Interviewer: The target is the LtfC/p132/Gp6 beta-sandwich domain-containing protein from Nocardia.

Target sequence: MVDYLGYRPNKSTIILSRSAAFTQRFEVTGTPLPNGTTSWIDIYDSDDELLTTWTATTISGTVVDYLIEPQHTEDVAVRTHANYNLYLNYPGTRLPYCWFRGPIVRE

Starting nanobody, numbered sequentially: QVQLVESGGGLVQAEGSLRLSCLVSGDTISLASLGWYRQAPGKQREFVARINPAGITYYADSVRGRFTISKDNSKKTLYLQMGSLQPEDTAVYYCRLFYLRSYWGQGTQVTVSS

Designer: Every structure and outcome here is computed, with no lab measurement behind it.

Interviewer: In the first trial, what does the binder mutation R50V do to binding?

Designer: It is predicted to impair binding severely. R50, in the binder's CDR2 loop, rests against the target's L50, and with valine there is no reliable pose. Arginine's long side chain may reach a surface that a short, branched one cannot.

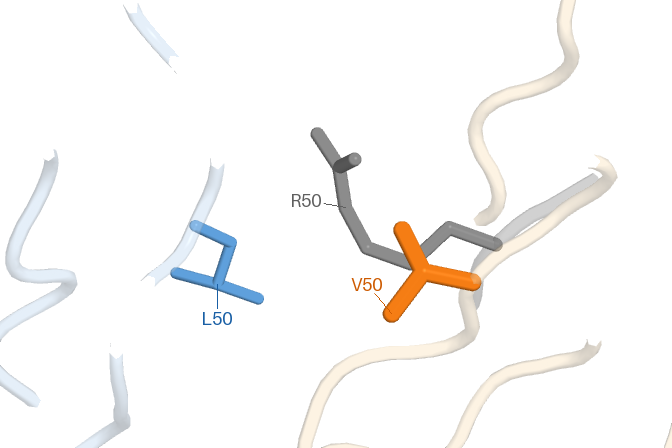
R50V near target L50, with the old side chain gray, the new one orange and target residues blue. Dashes in these pictures mark polar contacts in a single prediction; the text follows the consensus of the predictions, so the two can differ.

Interviewer: True or false: the P53T variant would outperform the running best, still the starting design.

Designer: False, the predictions put them about level. Proline and threonine at this CDR2 position both lie against the target's W40, so that contact apparently doesn't need proline's ring. We keep proline.

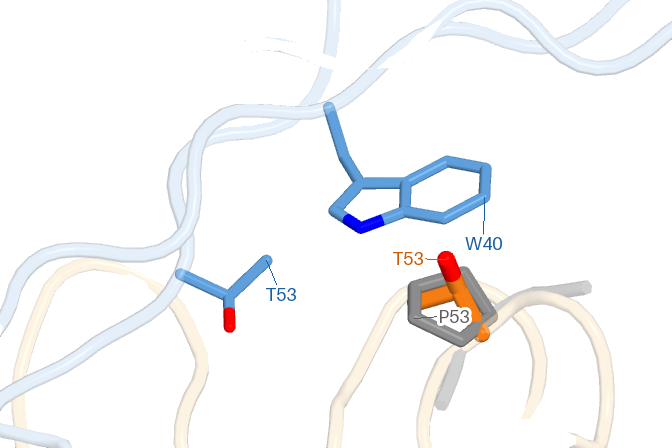
P53T with target W40 and T53.

Interviewer: Does T28V make this a better binder?

Designer: No, it's predicted to be much the same. Neither side chain at this CDR1 position makes lasting contact with the target, which probably explains why trading a hydroxyl for a methyl matters so little. Threonine stays.

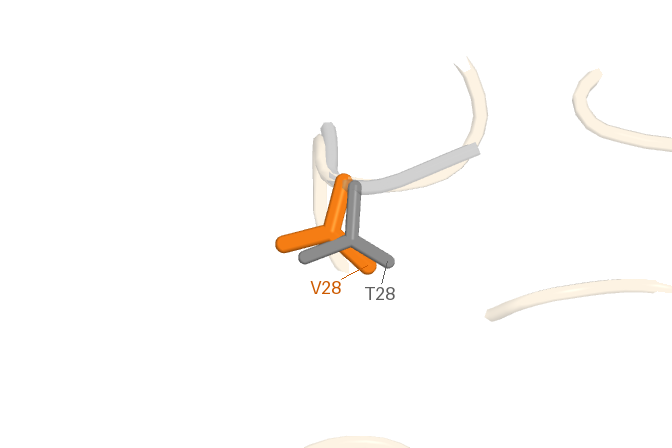
T28V, with no target residue close enough to draw.

Interviewer: Should I expect A54D to boost binding?

Designer: No, expect a steep decline. The CDR2 alanine nestles against the target's W40 and N89, while the aspartate variant cannot be placed with confidence. Aspartate is larger and charged, and shedding its water beside a tryptophan ring is probably costly.

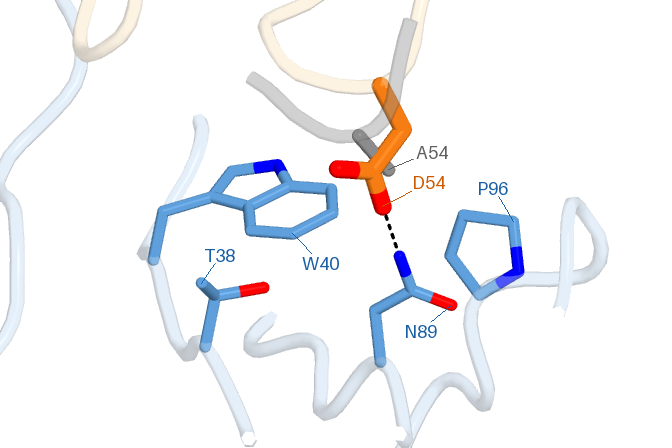
A54D with target T38, W40, N89 and P96.

Interviewer: Would R50Q likely compromise the binder's hold on the target?

Designer: Yes, the predicted hold weakens. Arginine's contact with target L50 gives way to an uncertain pose. Glutamine does less damage than valine, which fits a need for length, though both also remove a positive charge.

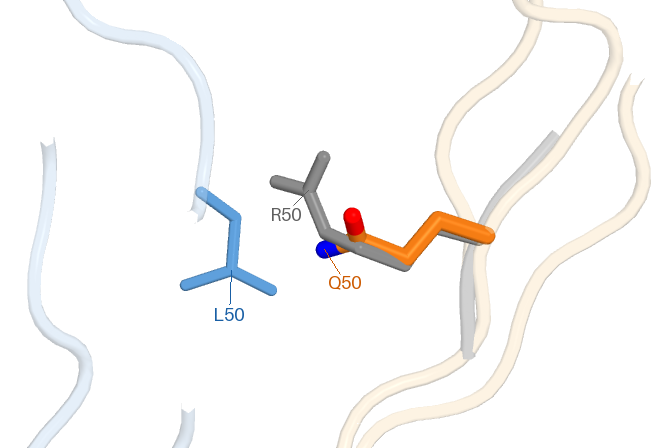
R50Q beside target L50.

Interviewer: Explain what S33Y does to binding.

Designer: It sharply impairs predicted binding. The CDR1 serine hydrogen-bonds to T53, on a target strand, and with tyrosine no dependable arrangement emerges. Tyrosine also has a hydroxyl, but at the end of a bulky ring that may not fit here.

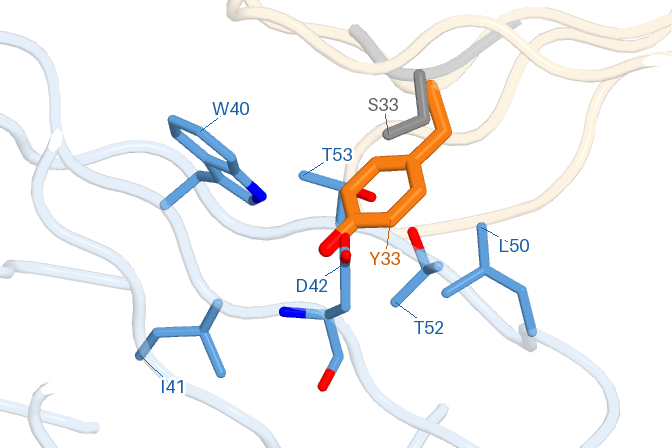
S33Y laid onto the earlier design's pose, with target W40, I41, D42, L50, T52 and T53.

Interviewer: True or false: S33L would outperform the running best.

Designer: False, it's predicted to fall far behind, again without a trustworthy pose. Leucine's side chain cannot replace serine's hydrogen bond to target T53. I infer that this spot needs a polar group close to the backbone.

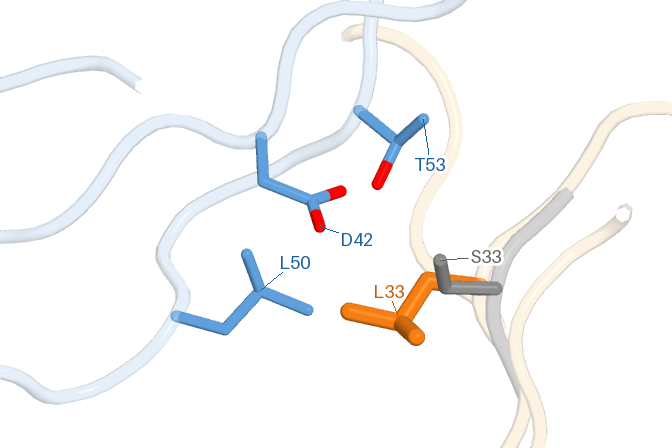
S33L overlaid on the earlier design's pose, with target D42, L50 and T53.

Interviewer: Does L31N improve the binder?

Designer: No, it's about the same in the predictions. This CDR1 residue hydrogen-bonds to target T55 through its backbone, which asparagine does too. Asparagine also leans on T55, without evident benefit, so leucine stays.

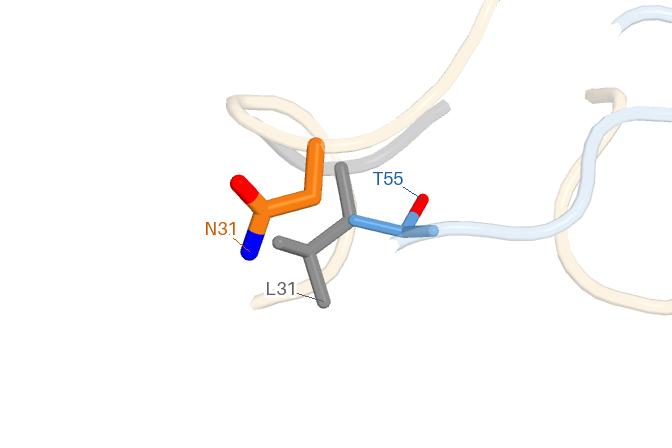
L31N beside target T55.

Interviewer: Should I expect a boost from Y99Q?

Designer: No, expect a decline. Y99, in CDR3, only grazes the target's T52, T53 and T55, yet glutamine leaves the pose in doubt. Such faint contacts don't explain the loss. The ring might help shape the binder's own loop.

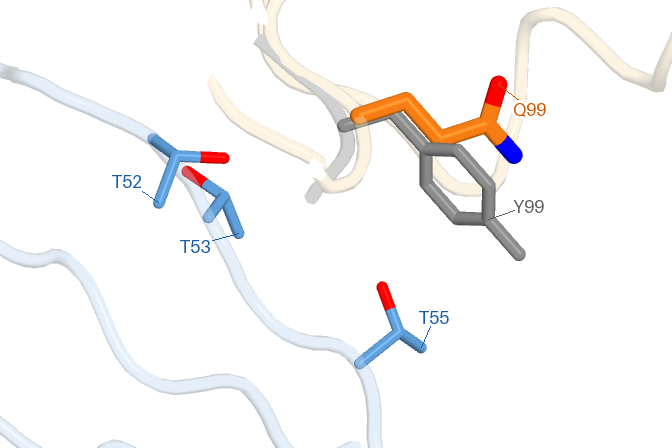
Y99Q with target T52, T53 and T55.

Interviewer: Would R101V compromise the hold?

Designer: Unlikely; the hold is predicted to tighten. This CDR3 position keeps its backbone hydrogen bond to target T52, and valine adds contact with H72 on a target helix. Next door, the binder's L100 gains a backbone hydrogen bond to target W54. A compact, branched residue may help the loop settle along the strand. R101V becomes the running best.

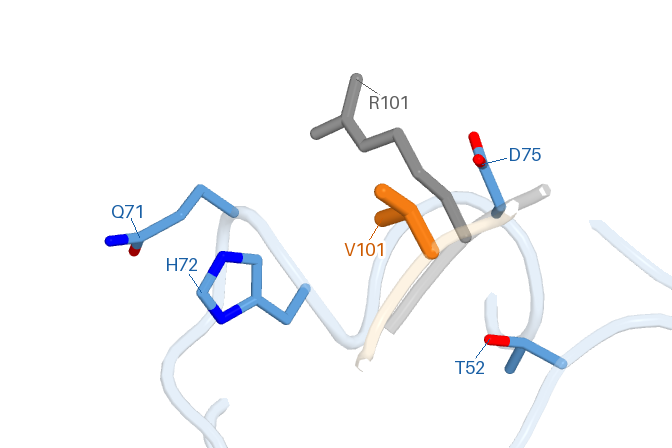
R101V with target T52, Q71, H72 and D75.

Interviewer: What does F98I do to that design's binding?

Designer: It impairs it, according to the prediction. F98 in CDR3 spreads across the target's L50, L51 and T52, whereas the isoleucine variant finds no convincing placement. Both are hydrophobic, so the ring's broad, flat shape probably matters.

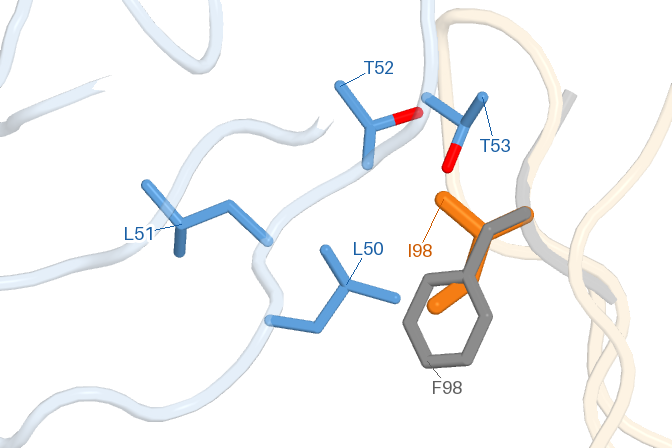
F98I laid onto the earlier design's pose, with target L50, L51, T52 and T53.

Interviewer: True or false: L100Q would outperform the running best.

Designer: True, it's predicted to come out ahead. Leucine at this CDR3 position makes backbone hydrogen bonds to target T52, T53 and W54, and touches W54 and H72. Glutamine gives up the packing on W54 but keeps the rest, and its side chain hydrogen-bonds to the backbone of target T55. The binder's Y99 also settles against T55. The amide plausibly helps by satisfying a backbone group that leucine cannot. L100Q joins R101V in the running best.

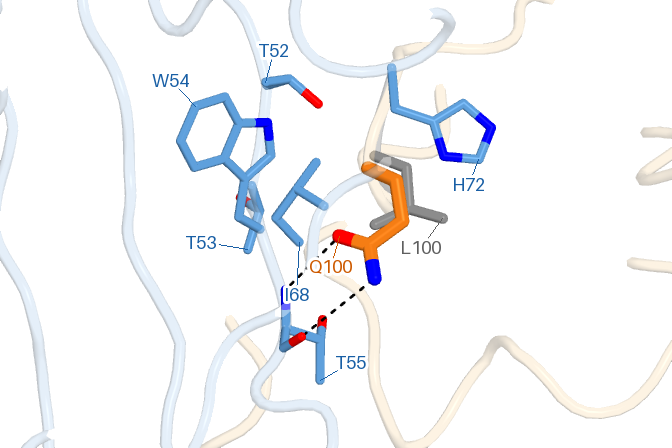
L100Q with target T52, T53, W54, T55, I68 and H72.

Interviewer: Does Y99N make a better binder?

Designer: No, a worse one by prediction. Tyrosine now rests on target T55, while asparagine merely brushes T52, T53 and T55. The binder's L31 picks up contact with target T38, but that evidently doesn't make up for losing the ring.

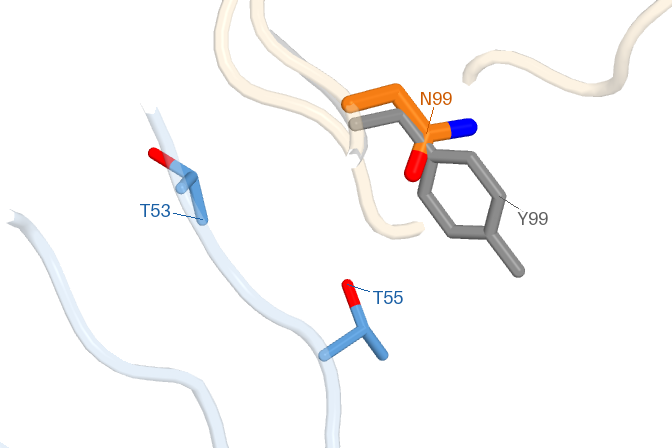
Y99N with target T53 and T55.

Interviewer: Should I expect Y99L to boost binding?

Designer: No, expect it to drop. Leucine also loses tyrosine's contact with target T55 and only skims the strand. With two amides and a hydrophobic side chain all falling short, tyrosine's size or shape seems more important than polarity alone.

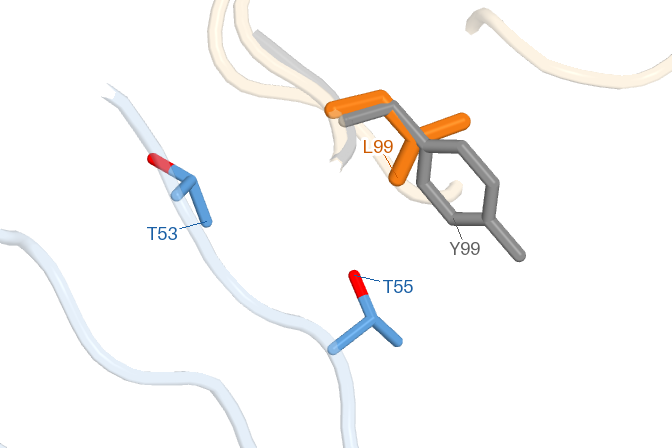
Y99L with target T53 and T55.

Interviewer: Would S33N loosen the binder's hold?

Designer: Unlikely; the modelled hold gets firmer. Asparagine preserves serine's hydrogen bond to target T53, adds another to D42 and touches L50. It is close to leucine in size, so the advantage probably comes from its amide, which can both donate and accept hydrogen bonds. S33N is carried forward with R101V and L100Q.

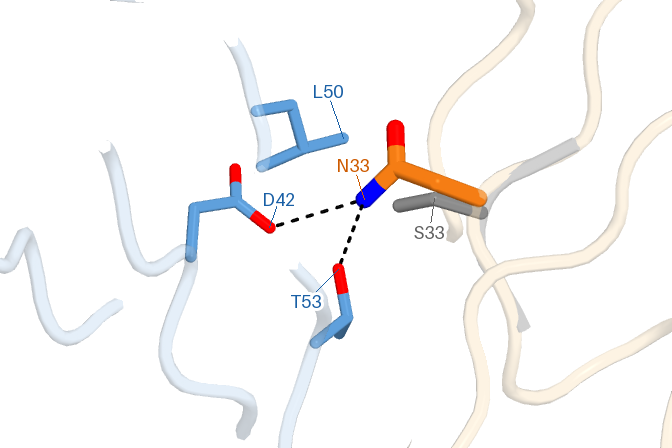
S33N with target D42, L50 and T53.

Interviewer: Explain the effect of Y99P on binding.

Designer: Predicted binding suffers badly. Tyrosine's contact with target T55 is replaced by no credible pose at all. Besides removing the aromatic ring, proline restricts the backbone, and may distort CDR3 just where the next residues pair with the target.

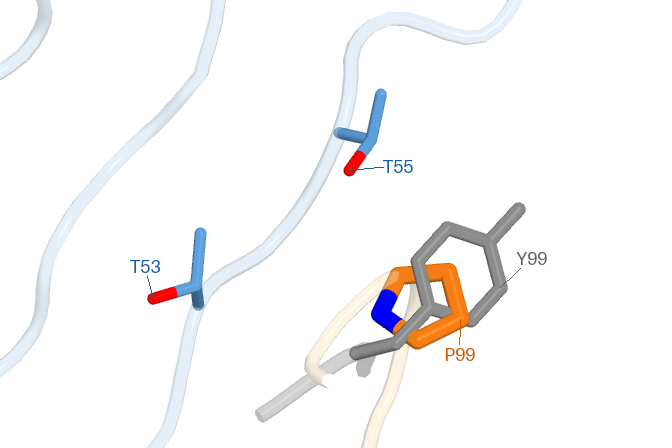
Y99P with target T53 and T55.

Interviewer: True or false: F98R would beat the running best.

Designer: False, it's predicted to do far worse. Arginine still touches target L50 and T52, and even hydrogen-bonds to the backbone of L50, but it loses L51. A new hydrogen bond apparently cannot pay for putting a flexible, charged side chain where a flat ring sat.

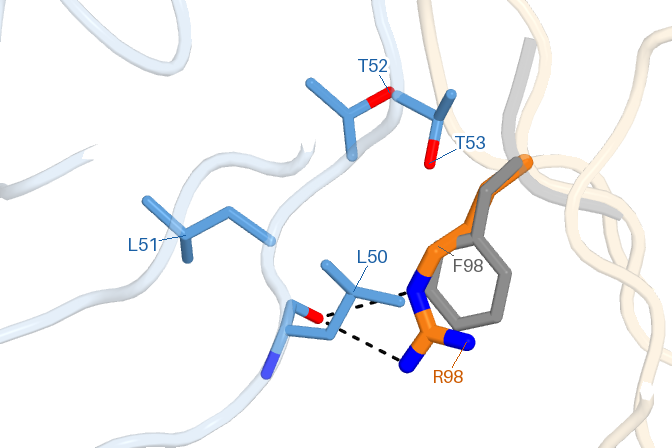
F98R with target L50, L51, T52 and T53.

Interviewer: Does L31K make the binder any better?

Designer: No, the prediction is essentially unchanged. In the running best, leucine both touches target T55 and hydrogen-bonds to it through the backbone, and lysine does the same. As with asparagine, the backbone seems to be what counts. We keep leucine.

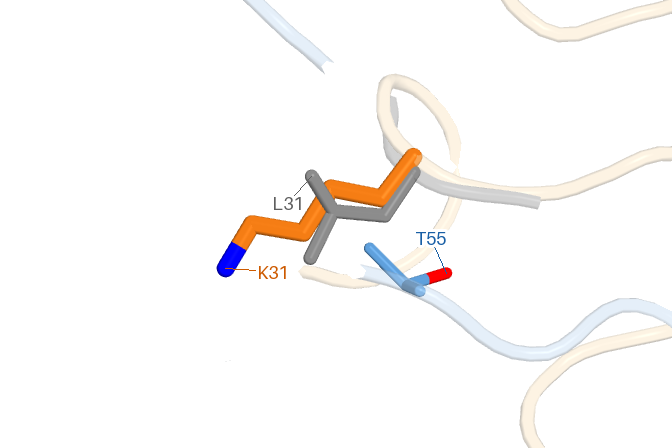
L31K beside target T55.

Interviewer: Should I expect I56M to boost binding?

Designer: No, expect little change. Both side chains at this CDR2 position lie against P96 in a target loop, suggesting that either hydrophobic shape will serve. Isoleucine stays.

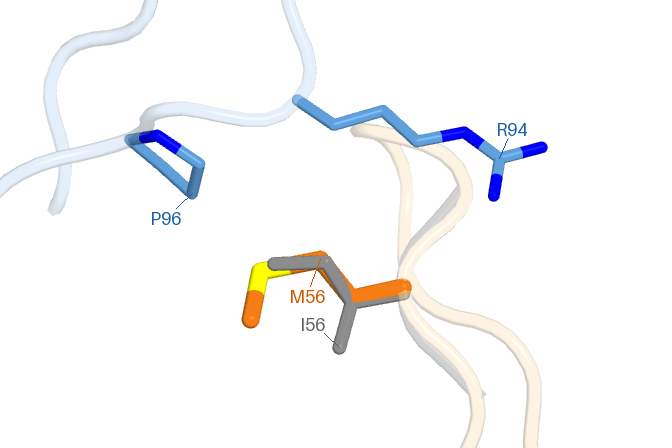
I56M with target R94 and P96.

Interviewer: Which design is best overall?

Designer: The one carrying S33N, L100Q and R101V. It is predicted to bind far better than the start, though confidence in its interface is only moderate.

Final sequence: QVQLVESGGGLVQAEGSLRLSCLVSGDTISLANLGWYRQAPGKQREFVARINPAGITYYADSVRGRFTISKDNSKKTLYLQMGSLQPEDTAVYYCRLFYQVSYWGQGTQVTVSS

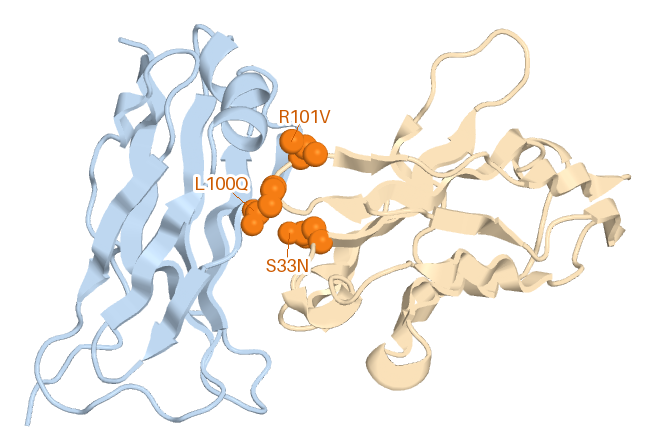
The whole final complex, with the target pale blue, the binder pale orange and side chains that differ from the start as orange spheres.

Interviewer: What does this target want from a binder?

Designer: The predictions favor a binder that hydrogen-bonds along the target's T52 to T55 strand, through the backbone of binder positions 31, 100 and 101. Well-placed amides add to that: N33 reaches target D42 and T53, and Q100 reaches the backbone of T55. A compact valine at 101 suits target H72.

They also favor keeping the binder's aromatic rings, F98 over target L50 to T52 and Y99 by T55, along with the long R50 against target L50. In CDR2, the small A54 sits against target W40 and P96, and the backbone of G55 bonds to R94. Binder positions 28, 31, 53 and 56 tolerate the replacements tried, without gain.

The changes they disfavor in the binder are bulky or nonpolar side chains at 33, aspartate at 54, shorter uncharged residues at 50, and losing either ring, especially to arginine at 98 or proline at 99.